# Tuning a minibinder against an Actinomycetes HTH crp-type protein

A phenylalanine stands out on a strand near the N-terminus of the target, an HTH crp-type domain-containing protein from Actinomycetes. That strand and a neighboring helical surface formed the site for a 74-residue minibinder.

Target sequence: MSGLHFAAVNAEGIVADLDLLPAAYRVLLKLRAHSEPGGRIEIDQGTIAQMLGLSRTAVNAALRDLDLALLVKKQRAGVYQLNAMLAAYASPEDAIAAVKAMPKDERLNSTDFVDRYRRAVAAYQDQLAEKRRRRDDAKRRQNLKAVS

Starting binder: MSDEDLEAQALIKQGKRELKRQAKEDKKKAKKDKNDDDKKEVIRLEVEITVTDPESGTTTSDRLPIDIVVLVDD

All structures and effects described here come from computational prediction, and none was measured.

The binder's first strand paired with the target strand carrying the phenylalanine, F6. Its helix and second strand lay against the target helix running through P92, I96 and K100. Each step made substitutions in the binder, beginning from the running best.

## 1. E41Q + T50I

From what the model said, E41Q + T50I likely diminished binding severely. On the binder's first strand, E41 had grazed target R107 and T50 had paired with the backbone of target H5. The variant lost a charge and a hydroxyl and had no reliable pose, so neither loss could be singled out.

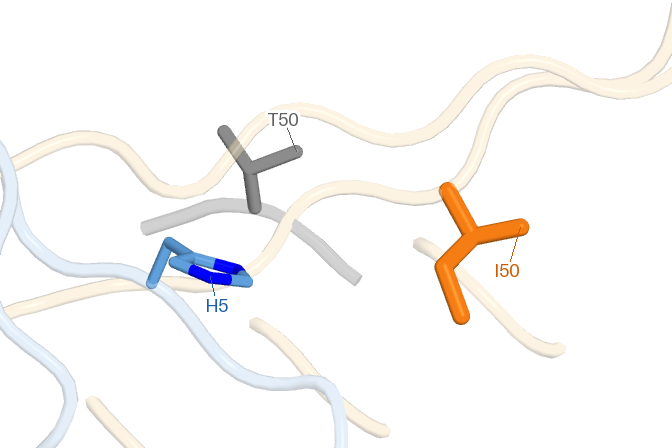
T50I beside target H5, overlaid on the earlier pose, with the old side chain gray, the new one orange and the target blue. The close-ups each come from a single predicted structure, whose polar contacts are dashed; the discussion ignores those that don't recur across predictions.

## 2. T50N + I68P

Against the running best, the T50N + I68P variant lost heavily on predicted affinity. Binder I68, on the second strand, had rested on target I96, V99 and K100. Proline lacks a backbone NH and asparagine is a poor strand former, so both strands may have suffered. The model could not place the binder with confidence.

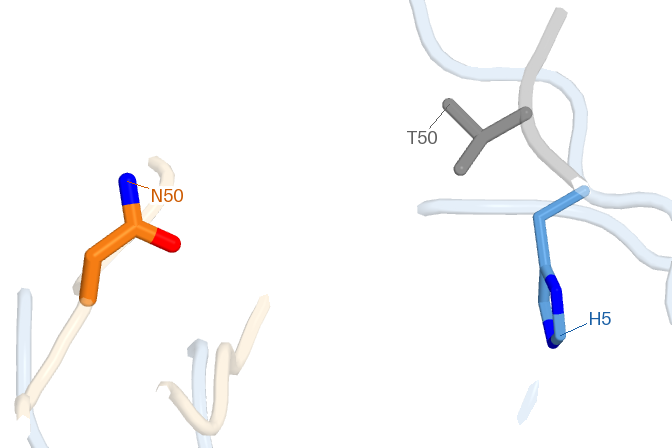
T50N near target H5, overlaid on the earlier pose.

## 3. E48L + I66N

E48L + I66N likely disfavored complex formation strongly. Binder E48 had paired with the backbone of target A7 and leaned on V9, while I66 had touched target I96. No dependable pose remained, though putting a polar amide against isoleucine was one plausible cost.

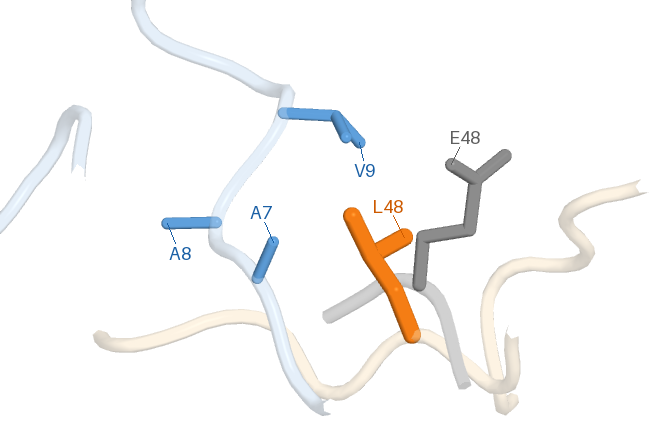
E48L with target A7, A8 and V9, overlaid on the earlier pose.

## 4. L11Y + E48D

The L11Y + E48D variant was compared with the running best, and its predicted binding was judged far worse. Binder L11, in the helix, had only brushed target L4. Tyrosine added bulk there, while aspartate kept the charge at 48 but suits strands less well. With the pose uncertain, either could have been responsible.

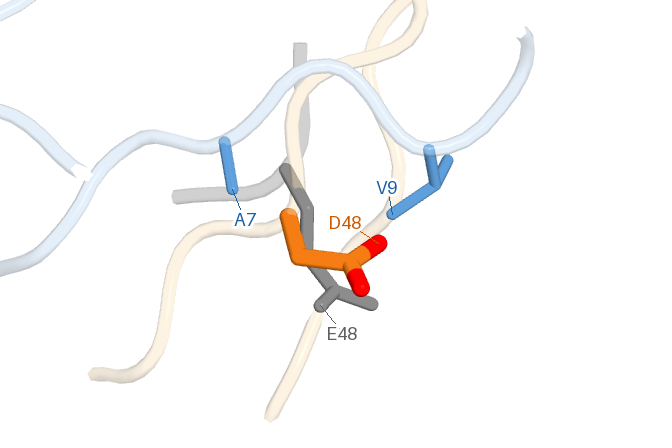
E48D beside target A7 and V9.

## 5. E46Y + V69H

With the running best as the baseline, E46Y + V69H sharply lowered predicted affinity. Binder E46 had paired with target V9 and lain against V9 and N10, and V69 had offered a backbone hydrogen bond to target K100. The larger rings may have disturbed these strand positions, but no trustworthy pose emerged.

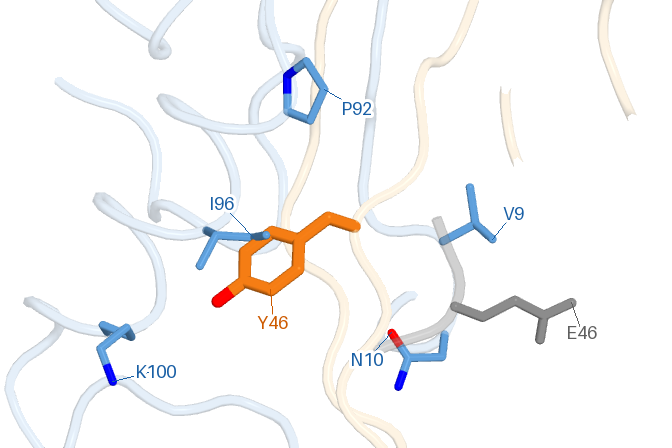
E46Y with target V9 and N10, overlaid on the earlier pose.

## 6. E18Y + I68T

According to the model, E18Y + I68T likely weakened binding greatly. Binder E18, in the helix, had rested on target M1 and P92. Threonine kept the branching at 68 but offered less nonpolar surface to target I96 and V99. That was only a possible cause, since the variant had no settled pose.

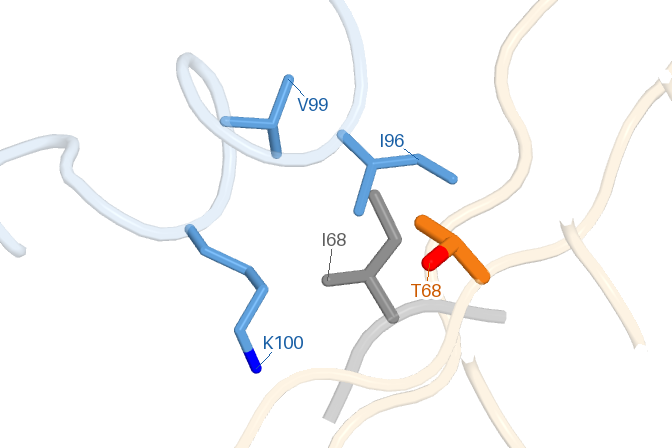
I68T facing target I96, V99 and K100, overlaid on the earlier pose.

## 7. V51A + D53N

The V51A + D53N variant beat the running best on predicted affinity. On the first strand, binder V51 had packed against target L4, whereas alanine only skimmed G3 and L4. Binder L11 now settled onto L4, perhaps using the freed space. Position 53 had no steady target contact before or after, but its share could not be separated. Both substitutions were carried forward.

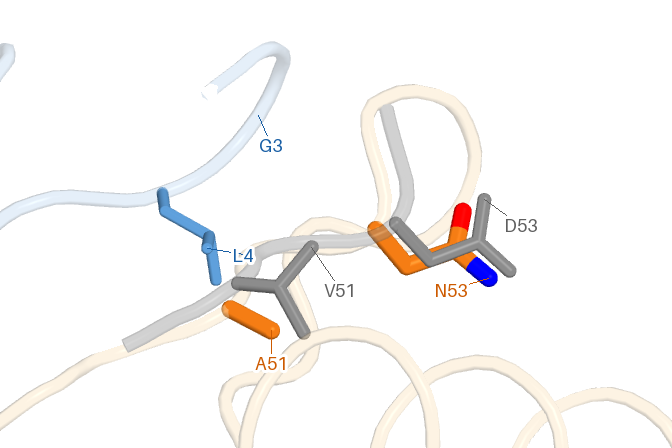
V51A + D53N near target G3 and L4.

## 8. Q22D + A23V

Q22D + A23V likely disfavored complex formation. In the binder's helix, D22 kept the glutamine's contacts with target P92 and E93 and hydrogen-bonded to the E93 backbone, while residue 23 still hardly reached target I96. Binder I66 and V69 lost their target contacts. An acid beside E93, and two poorer helix formers, may have outweighed the hydrogen bond.

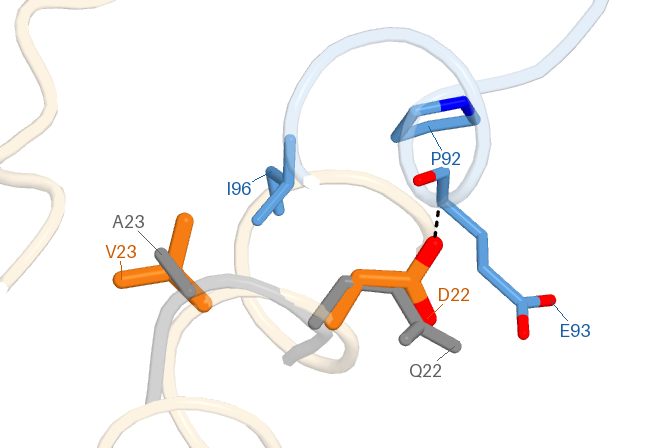
Q22D + A23V opposite target P92, E93 and I96.

## 9. D26N + I43R

Judged against the running best, D26N + I43R had far worse predicted binding. Binder D26, in the helix, had formed a salt bridge with target K100, and I43, on the first strand, had packed on target R107. The pair removed an acid and put arginine near arginine, possibly inviting repulsion. No convincing pose resulted.

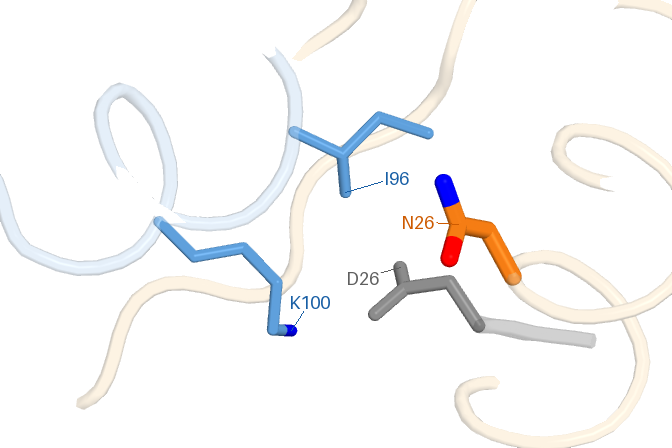
D26N by target I96 and K100, overlaid on the earlier pose.

## 10. L19F + I49V

Relative to the running best, L19F + I49V raised predicted affinity. Binder L19 had touched only target P92, but phenylalanine reached F6, P92, A95 and I96, spanning the target's strand and helix. The smaller V49 stayed on F6 and may have made room for the ring. Binder L45 lost target V99, and I66 and V69 lost their contacts as in step 8, so those last two were apparently dispensable. Both substitutions were kept.

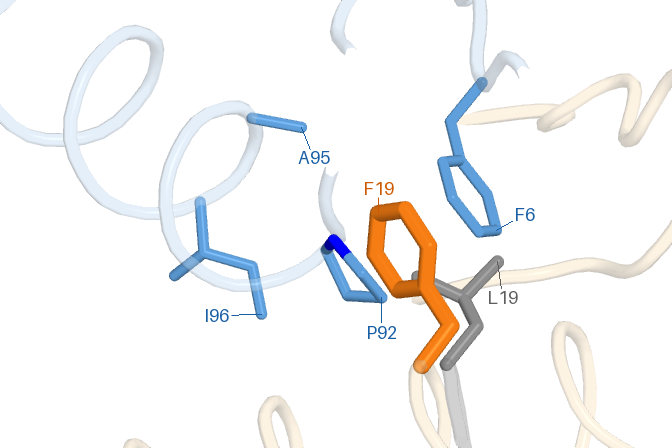
L19F among target F6, P92, A95 and I96.

## 11. E41L + E48K

The model suggested that E41L + E48K diminished binding drastically. Binder E41 by now formed a salt bridge with target R107, which leucine could not make, and lysine reversed the charge at 48 in the paired strand. Both shifts were unpromising near a basic patch, but the model gave no firm pose to inspect.

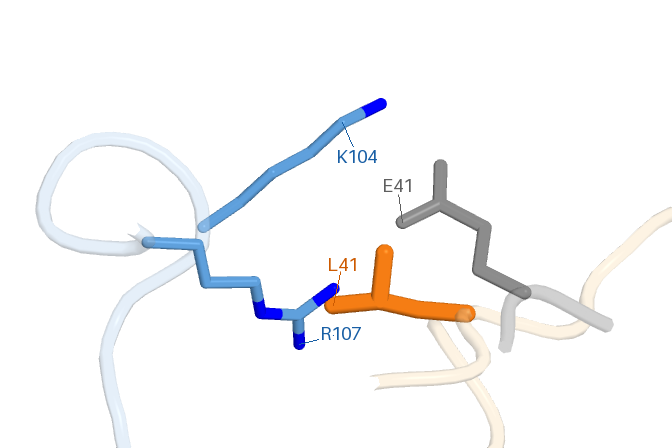
E41L near target K104 and R107, overlaid on the earlier pose.

## 12. D26N + K40L

Against the running best, the D26N + K40L variant won on predicted affinity. Binder N26 still lay on target I96 and K100, with a hydrogen bond to K100 replacing the salt bridge. Position 40, on the first strand, had no steady target contact either way, so the contacts did not explain the gain. Tolerance of N26 here pointed to I43R as the likelier problem in step 9. D26N and K40L were carried forward.

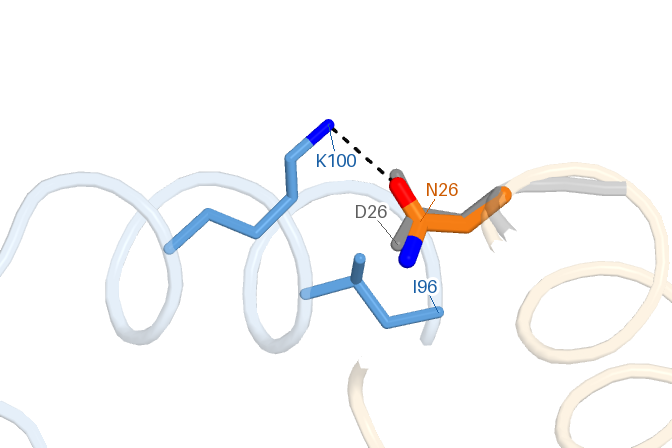
D26N against target I96 and K100.

## 13. E41Y + T50I

E41Y + T50I likely worked strongly against complex formation. Binder E41 had been bridging to both target K104 and R107, and tyrosine removed that charge. T50I again altered the residue paired with target H5. As in step 1, the pose was unreliable and the two effects were entangled.

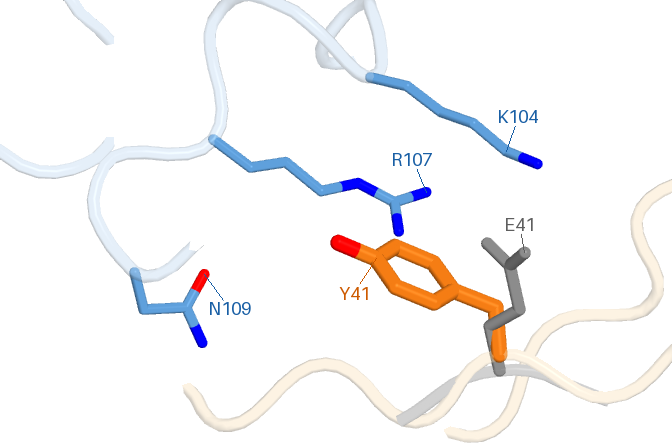
E41Y with target K104, R107 and N109, overlaid on the earlier pose.

## 14. N26Q + L45Y

Set beside the running best, N26Q + L45Y was judged far worse in predicted binding. Binder Q26 kept the hydrogen bond to target K100 but no longer packed on I96 or K100. Y45 extended beyond the leucine's partner, target A8, to M85 and V99, while binder E18 left target M1 and Q22 left E93. The larger side chains may have pushed the binder's helix out of place.

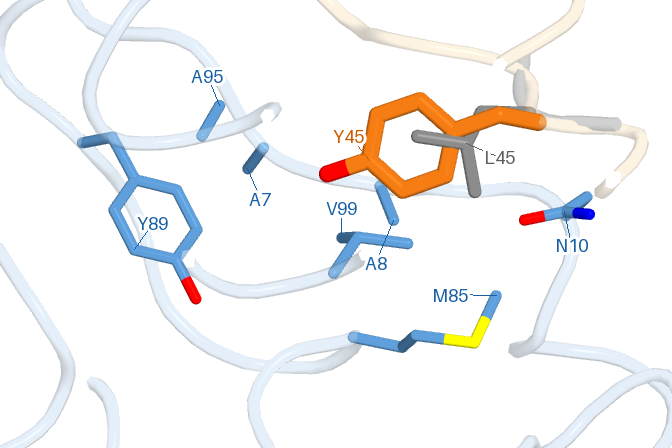
L45Y amid target residues including A8, M85 and V99.

## 15. E41D + E46L

Taking the running best as the baseline, E41D + E46L greatly lowered predicted affinity. Aspartate kept the charge at binder position 41, but perhaps lacked the reach to target K104 and R107. Leucine replaced the polar E46, which had lain on target V9 and N10 and hydrogen-bonded to both through its backbone. Without a credible pose, the cause stayed open.

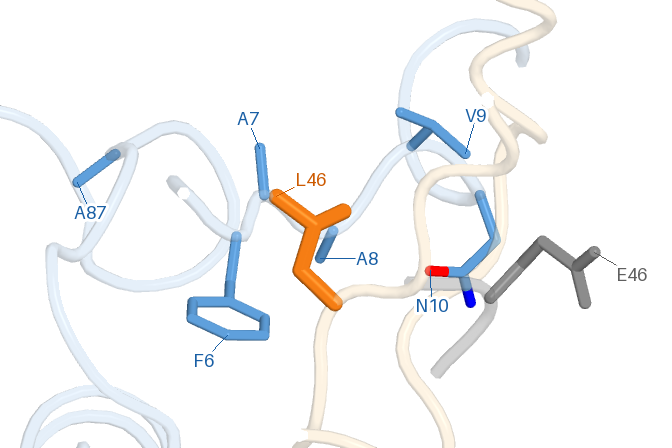
E46L along target F6 to N10, overlaid on the earlier pose.

## 16. I43P + V72I

By the model's account, I43P + V72I likely cut binding severely. Binder I43 had sat on target V99 and R107, whereas V72, on the second strand, had no steady target contact. Proline at the approach to the paired strand seemed the likelier cause, although the variant could not be placed reliably.

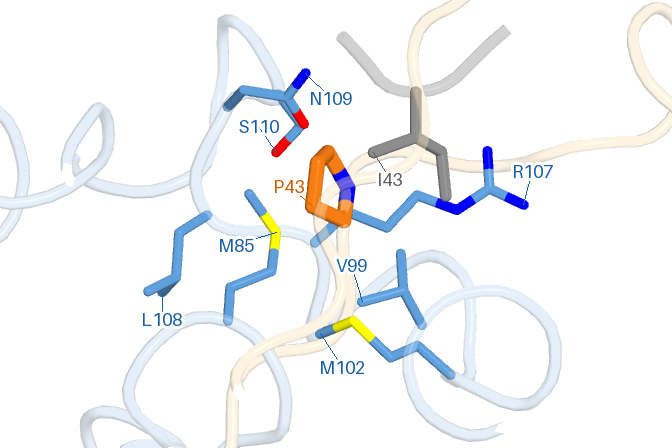
I43P near target V99 and R107, overlaid on the earlier pose.

## 17. F19M + A51E

The F19M + A51E variant fell far behind the running best on predicted affinity. Flexible methionine replaced the binder's ring against target F6, P92, A95 and I96. Glutamate brought bulk and charge to where A51 had skimmed target G3 and L4. Either could have spoiled the nonpolar packing, and no clear pose survived.

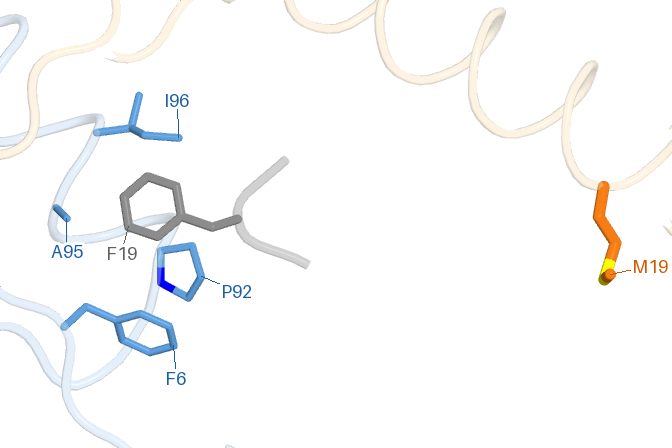
F19M by target F6, P92, A95 and I96, overlaid on the earlier pose.

## The final design and what the target wants

The best design overall came from step 12 and carried L19F + D26N + K40L + I49V + V51A + D53N. Its predicted binding was far better than the starting design's, and its interface was modelled with confidence.

Final binder: MSDEDLEAQALIKQGKREFKRQAKENKKKAKKDKNDDDKLEVIRLEVEVTATNPESGTTTSDRLPIDIVVLVDD

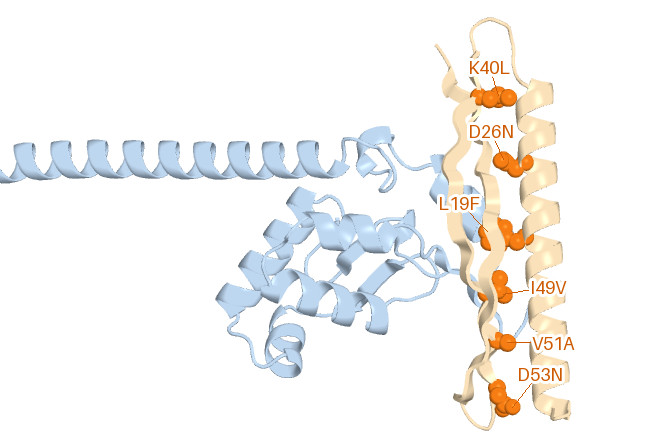
The final complex, with the target pale blue, the binder pale orange and side chains that differ from the start as orange spheres.

The predictions favored an unbroken binder strand, with E46, E48, T50 and T52 pairing with the backbone of target V9, A7, H5 and G3. Beside it they favored fitted nonpolar packing: aromatic F19 between target F6 and the helix, valines 47 and 49 on F6, and a small residue at 51 with L11 on target L4. Isoleucines at 43 and 68 covered target V99.

At the rim, the favored design placed E41 against target K104 and R107, a short polar residue at 26 against K100, and neutral Q22 beside target E93.

The predictions disfavored variants with proline in the strands, polar replacements at 43, 66 or 68, added bulk at 45, or any of the changes tried at 41, 46, 48 and 50. Because every substitution was tested with a partner, these preferences are inferences from pairs.